# Nanobody mutations against a bacterial nucleotidyl transferase domain protein

The target is a bacterial polymerase nucleotidyl transferase domain-containing protein.

Target sequence: MNKNEVMQLLNSLSPDYARFGVKSIGLFGSMARDEARIDSDIDILVEFKDTPTFDSYMNLKFYLEDLLGRNVDLVEKETLHPSLCSNVESELIEIAALPTVFRRHIGK

Starting nanobody, numbered sequentially along the chain: EVQLVESGGGLVQTGDSLRLSCAASGSTISTYSVAWFRQAPGKQRELVARVLSNGGTFYADFAKVRFTISRDTAKQTVYLQMSSLRPEDTAVYYCAVFRGPDSYWGQGTQVTVSS

All structures and binding effects here are model predictions, and experiments might show something different.

Design 1. Q: In the binder's CDR3, Asp102 grazes target Asn59, while Ser103 lies against target Asp55 and hydrogen-bonds to it. Does a p.Asp102Tyr, p.Ser103Tyr variant retain less affinity than the starting nanobody?
A: Yes, it is predicted to retain far less. No reliable pose emerges, so contacts cannot explain the loss. The starting nanobody remains the parent sequence, the best design so far and the basis for the next.

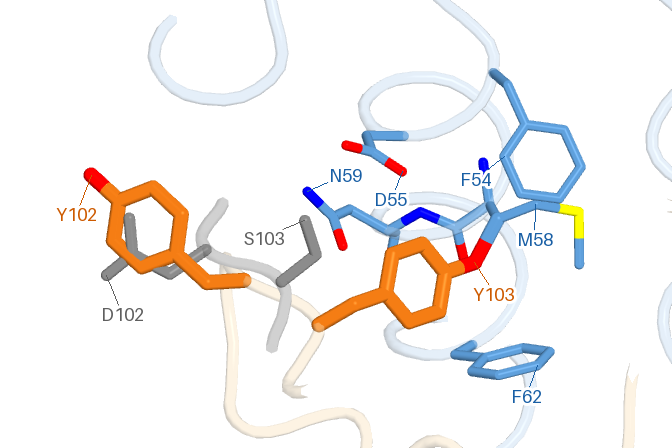
Mutations p.Asp102Tyr and p.Ser103Tyr with target Phe54, Asp55, Met58, Asn59 and Phe62; old side chains are gray, new ones orange and target residues blue. Throughout, dashed lines are the polar contacts of just the one model drawn; only those that persist from model to model count as bonds in the text.

Design 2. Q: In CDR2, Leu52 brushes target Asp66, and Gly56 has no lasting contact. How would p.Leu52Ile with p.Gly56Thr change the interaction?
A: They are predicted to strengthen it, and both enter the parent sequence. Ile52 settles against target Asp66, and binder Pro101 gains contact with target Arg19 and Phe20, though binder Ser33 loses its hydrogen bond to Asp66. Beta-branched side chains may steady CDR2, but neither mutation can be credited alone.

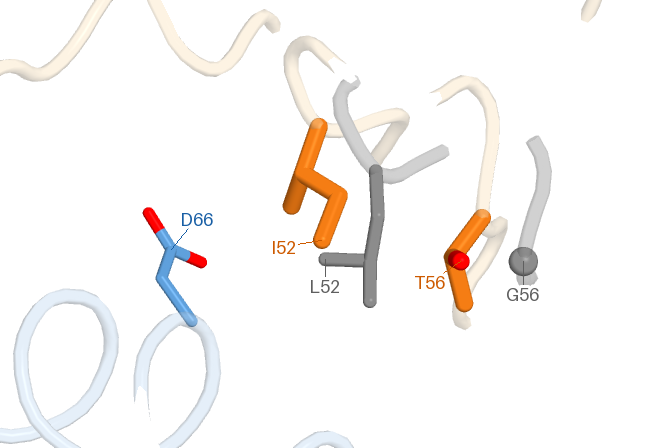
Mutations p.Leu52Ile and p.Gly56Thr with target Asp66.

Design 3. Q: Arg50 in CDR2 touches target Phe62 and forms salt bridges with Glu65 and Asp66. Pro101 in CDR3 rests on target Arg19 and Phe20, its backbone hydrogen-bonding to Asn59. Is p.Arg50His with p.Pro101Trp deleterious to binding?
A: No; the pair is predicted to be highly advantageous and joins the parent sequence. His50 meets target Phe62 and hydrogen-bonds to Glu65, while Trp101 keeps proline's contacts and adds target Asp16. A compact ring beside Phe62, broader coverage by the indole, or both may outweigh the lost salt bridges.

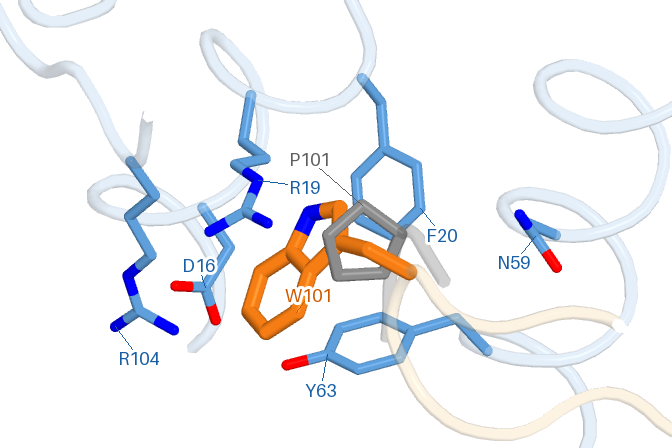
Mutation p.Pro101Trp with target Asp16, Arg19, Phe20 and Asn59.

Design 4. Q: Phe58 in CDR2 lies against target Arg70 and Asn71, and Phe98 in CDR3 against target Met58, Asn59 and Phe62. Does a p.Phe58Pro, p.Phe98Ile variant retain less affinity than the parent sequence?
A: Yes, its computed affinity is lower, and it is set aside. Pro58 no longer reaches target Arg70, Ile98 misses target Met58, and CDR3 loses hydrogen bonds to Asp55 and Asn59. The smaller side chains probably cover less surface, despite new CDR2 contacts nearby.

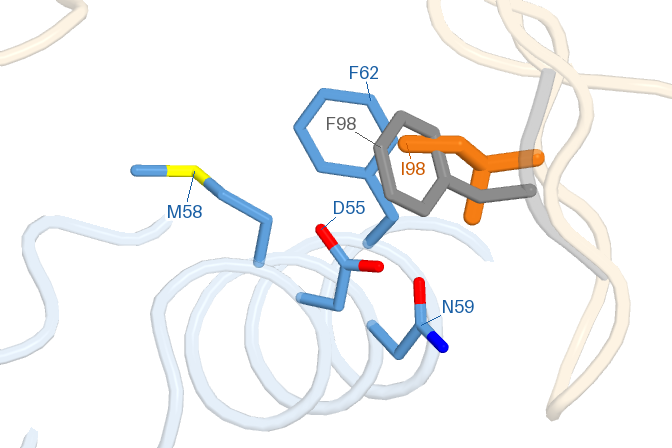
Mutation p.Phe98Ile with target Asp55, Met58, Asn59 and Phe62.

Design 5. Q: Binder Trp101 covers target Asp16, Arg19 and Phe20, and binder Ser103 hydrogen-bonds to target Asp55. How would p.Trp101Asp with p.Ser103Arg change the interaction?
A: They are expected to weaken it greatly, so the parent sequence stands. The variant has no dependable pose. Replacing a broad ring with a negative charge near target Asp16 is a plausible cause, but the long arginine could also contribute.

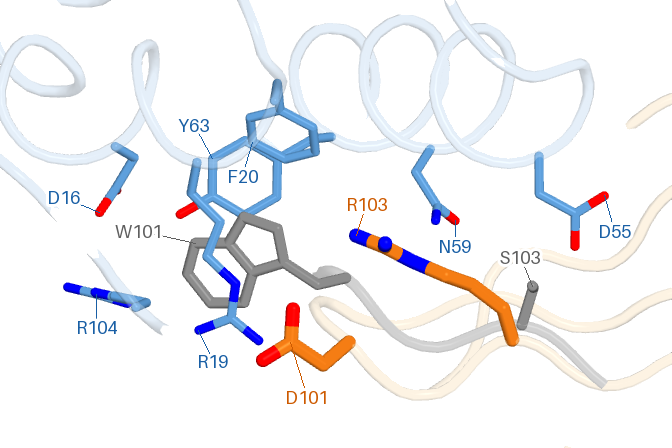
Mutations p.Trp101Asp and p.Ser103Arg overlaid on the parent pose, with target Asp16, Arg19, Phe20 and Asp55.

Design 6. Q: Ser53 in CDR2 hydrogen-bonds to target Asp66 through both backbone and side chain, and binder Phe98 contacts target Met58, Asn59 and Phe62. Is p.Ser53Gly with p.Phe98Trp deleterious to binding?
A: Yes, severely so in the prediction, and neither is kept. Gly53 retains only the backbone bond. Trp98 preserves the packing and bonds to target Asn59, but binder Trp101 and Ser103 lose their hydrogen bonds. The missing hydroxyl, a larger ring displacing CDR3, or both may be responsible.

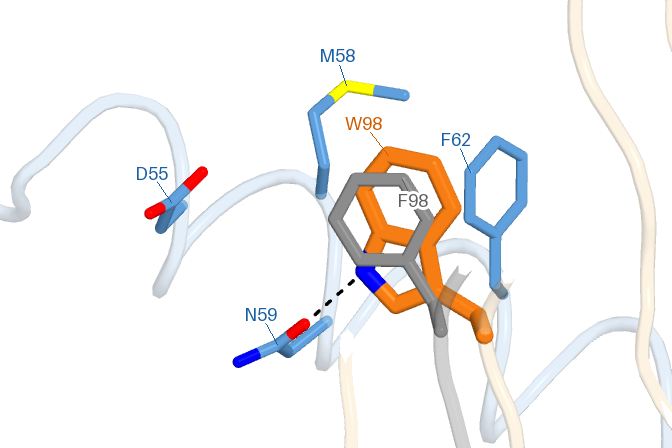
Mutation p.Phe98Trp with target Asp55, Met58, Asn59 and Phe62.

Design 7. Q: Ser33 in CDR1 sits against target Phe62. Does the p.Ser33Val variant retain less affinity than the parent sequence?
A: No, it is predicted to hold more, and it becomes the parent sequence. Val33 touches the same residue, and no contacts change elsewhere. A small nonpolar side chain likely suits the aromatic ring better than a hydroxyl does.

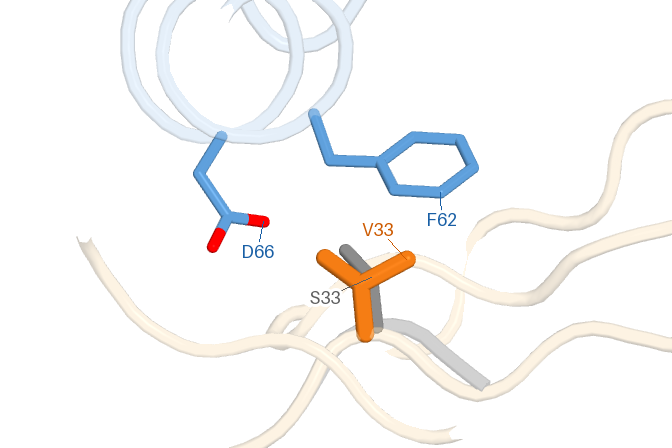
Mutation p.Ser33Val with target Phe62 and Asp66.

Design 8. Q: Binder Phe98 rests on target Met58, Asn59 and Phe62, while binder Ser103 bonds to target Asp55. How would p.Phe98Asp with p.Ser103Asp change the interaction?
A: They would sharply weaken the modelled interaction and are dropped. With no trustworthy pose, the reason is conjecture: carboxylates are costly to bury on a hydrophobic patch and may repel target Asp55.

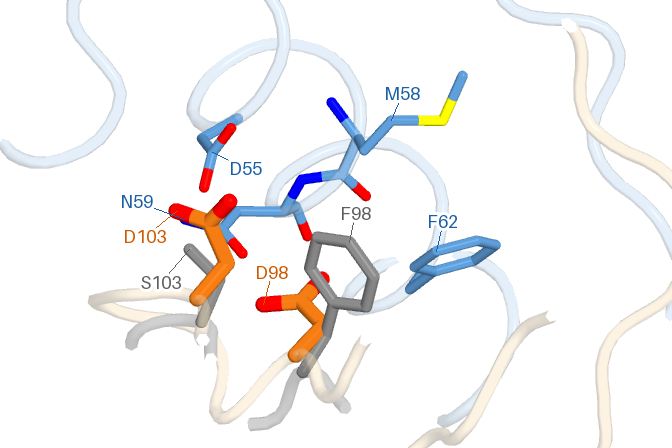
Mutations p.Phe98Asp and p.Ser103Asp overlaid on the parent pose, with target Asp55, Met58, Asn59 and Phe62.

Design 9. Q: Binder Val33 and His50 both contact target Phe62, and the histidine hydrogen-bonds to target Glu65. Is restoring the starting residues with p.Val33Ser and p.His50Arg deleterious to binding?
A: Yes, it is predicted to be strongly deleterious, and the parent sequence stays. Arg50 regains its salt bridges, but binder Ser33 and Ala35 lose touch with Phe62, and binder Ile52 leaves target Glu65 and Gly69. Losing valine probably explains part of the drop, and arginine may disturb the surrounding packing.

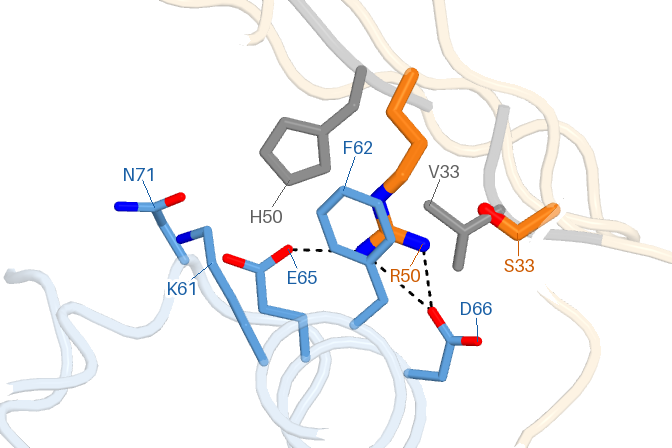
Mutations p.Val33Ser and p.His50Arg with target Phe62, Glu65 and Asp66.

Design 10. Q: Ile52 in CDR2 nestles against target Glu65 and Gly69. Does the p.Ile52Tyr variant retain less affinity than the parent sequence?
A: Yes, far less by prediction, so isoleucine stays. Tyr52 adds a hydrogen bond to Glu65 but gives up Gly69, and binder Phe58 loses target Arg70. The ring may be too bulky here, costing more in fit than the bond returns.

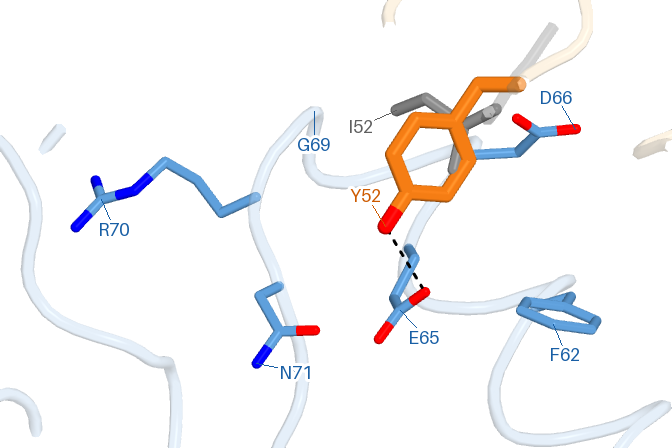
Mutation p.Ile52Tyr with target Glu65, Gly69 and Arg70.

Design 11. Q: Binder Val33 touches target Phe62, and Asn54 in CDR2 only skims target Gly69. How would p.Val33Phe with p.Asn54Asp change the interaction?
A: They are predicted to weaken it and are not kept. Phe33 spreads across target Phe62, Tyr63 and Asp66, while Asp54 just reaches Asp66. CDR3 contacts rearrange, binder Phe37 loses Phe62, and binder Ile52 loses Gly69. The new ring may crowd its neighbours, or the added acid may suit this acidic surface poorly.

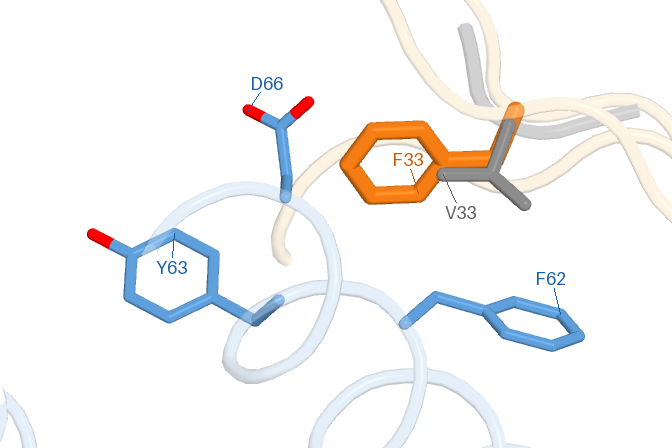
Mutation p.Val33Phe with target Phe62, Tyr63 and Asp66.

Design 12. Q: Binder His50 lies against target Phe62 and hydrogen-bonds to Glu65. Is p.His50Lys deleterious to binding?
A: Yes, it is computed to be deleterious, and histidine stays. Lys50 keeps the Phe62 contact, forms a salt bridge with Glu65 and bonds to target Asn71. However, it comes close to target Lys61, and framework Leu47 loses Phe62. Charge repulsion and poorer packing probably outweigh the new bonds.

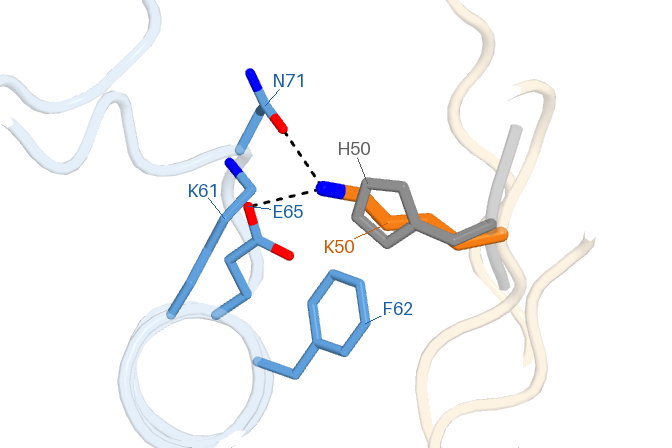
Mutation p.His50Lys with target Lys61, Phe62, Glu65 and Asn71.

Design 13. Q: In CDR3, Gly100 lightly touches target Phe20, Asn59 and Tyr63, and Asp102 grazes Asn59. Does a p.Gly100His, p.Asp102Leu variant retain less affinity than the parent sequence?
A: No, predicted affinity is about the same, and the parent sequence is unchanged. His100 leans on target Tyr63, and both new residues bond to Asn59 through their backbones as binder Trp101 stops doing so. The gains and the loss may cancel.

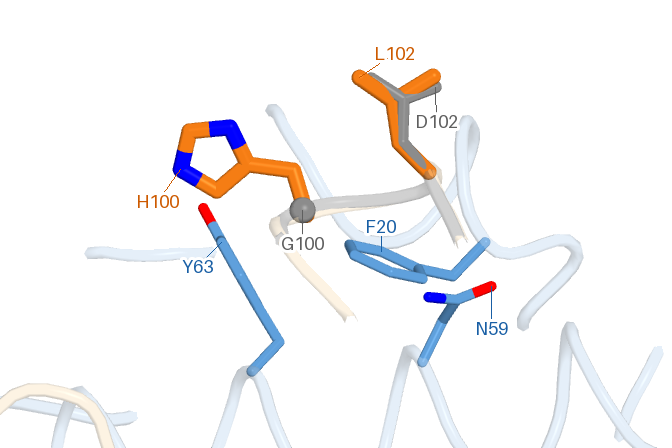
Mutations p.Gly100His and p.Asp102Leu with target Phe20, Asn59 and Tyr63.

Design 14. Q: Binder Phe58 rests on Arg70 and Asn71 in a target loop. How would p.Phe58Gln change the interaction?
A: It is expected to weaken it, so phenylalanine stays. Gln58 keeps Asn71 but loses Arg70, as proline does in design 4. This single mutation suggests that a flat, nonpolar ring lies along the arginine better than a flexible amide can.

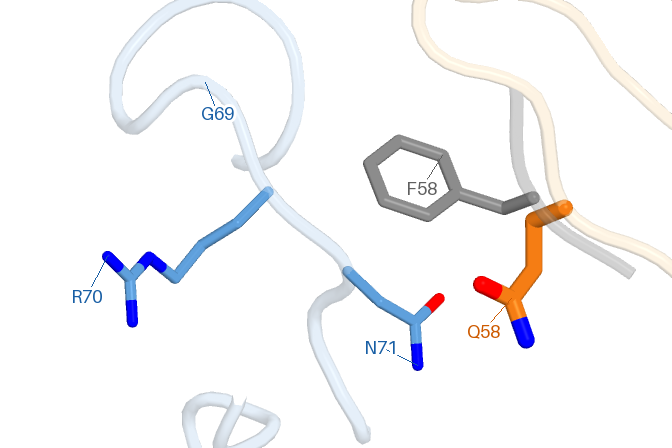
Mutation p.Phe58Gln with target Gly69, Arg70 and Asn71.

Design 15. Q: Binder His50 engages target Phe62 and Glu65, and binder Phe58 covers target Arg70 and Asn71. Is p.His50Asp with p.Phe58Tyr deleterious to binding?
A: Yes, the predicted loss is large, and both are discarded. Asp50 puts a negative charge beside Glu65, Tyr58 touches only Asn71, the pose shifts, and binder Ser103 loses its bond to target Asp55. Repulsion is a likely contributor, though tyrosine's own effect is not isolated.

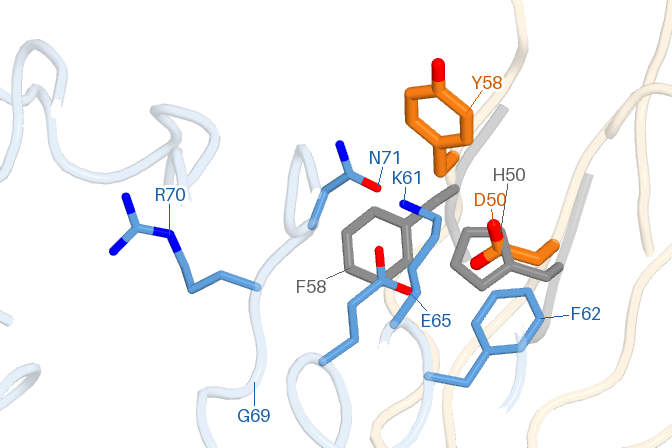
Mutations p.His50Asp and p.Phe58Tyr with target Phe62, Glu65, Arg70 and Asn71.

Design 16. Q: Binder Ser53 hydrogen-bonds to target Asp66 through its backbone and hydroxyl. Does the p.Ser53Thr variant retain less affinity than the parent sequence?
A: No, it is modelled to retain about the same, and serine stays. Thr53 preserves the bonding and adds packing against Asp66. The extra methyl group seems tolerated but of little benefit.

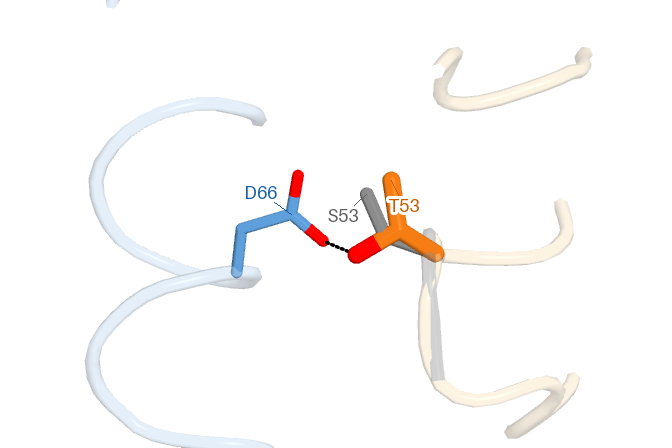
Mutation p.Ser53Thr with target Asp66.

Design 17. Q: Binder Gly100 makes only glancing contact with target Phe20, Asn59 and Tyr63. How would p.Gly100Ser change the interaction?
A: It likely would not change it, according to the prediction, so glycine stays. Ser100 touches Tyr63 and bonds to Asn59 through its backbone. The contacts do not explain why these additions bring no gain.

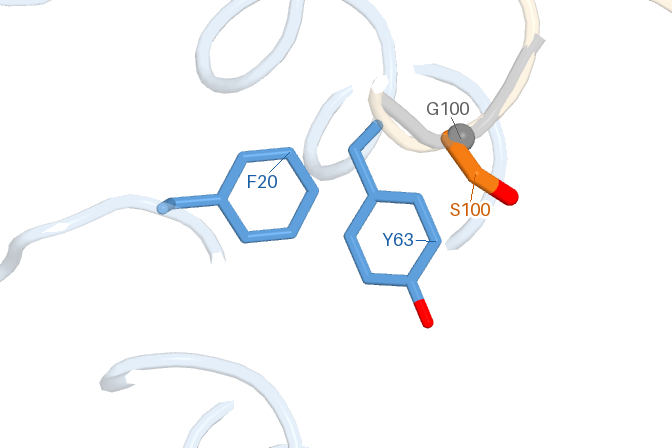
Mutation p.Gly100Ser with target Phe20 and Tyr63.

The best overall is design 7, which carries p.Ser33Val, p.Arg50His, p.Leu52Ile, p.Gly56Thr and p.Pro101Trp. Its interface is modelled with confidence, and it is predicted to bind far better than the starting nanobody.

Final sequence: EVQLVESGGGLVQTGDSLRLSCAASGSTISTYVVAWFRQAPGKQRELVAHVISNGTTFYADFAKVRFTISRDTAKQTVYLQMSSLRPEDTAVYYCAVFRGWDSYWGQGTQVTVSS

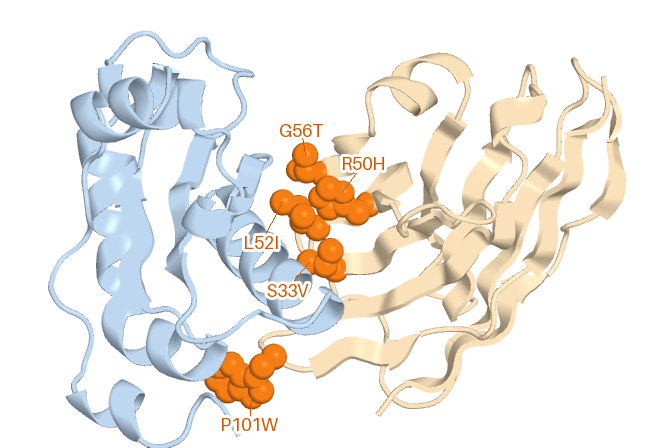
The whole final complex, with the target pale blue, the binder pale orange and side chains that differ from the start as orange spheres.

The predictions favor a binder that fits closely around the target's helical patch of Phe54, Met58 and Phe62. Binder Ala35, Phe37, Arg45, Leu47, Phe98 and Trp105 cover it, along with a small hydrophobic valine at 33 and a histidine at 50 that also bonds to target Glu65. Around this core, they favor isoleucine at 52, phenylalanine at 58 against target Arg70 and Asn71, and tryptophan at 101 over target Arg19 and Phe20. Small hydroxyl side chains appear to suit binder positions 53 and 103, which face target Asp66 and Asp55 respectively. The preferences at 98, 101 and 103 rest on paired mutations and are less certain, while position 100 accepts substitutions without gain.

The predictions disfavor charged residues at binder position 50, even those that form salt bridges, as well as tyrosine at 52 and loss of the aromatic ring at 58. Paired mutations also caution against bulk at 33 or 103 and acids at 98, 101 or 103. On this target, an added polar bond seems worth little if it disturbs the packing around it.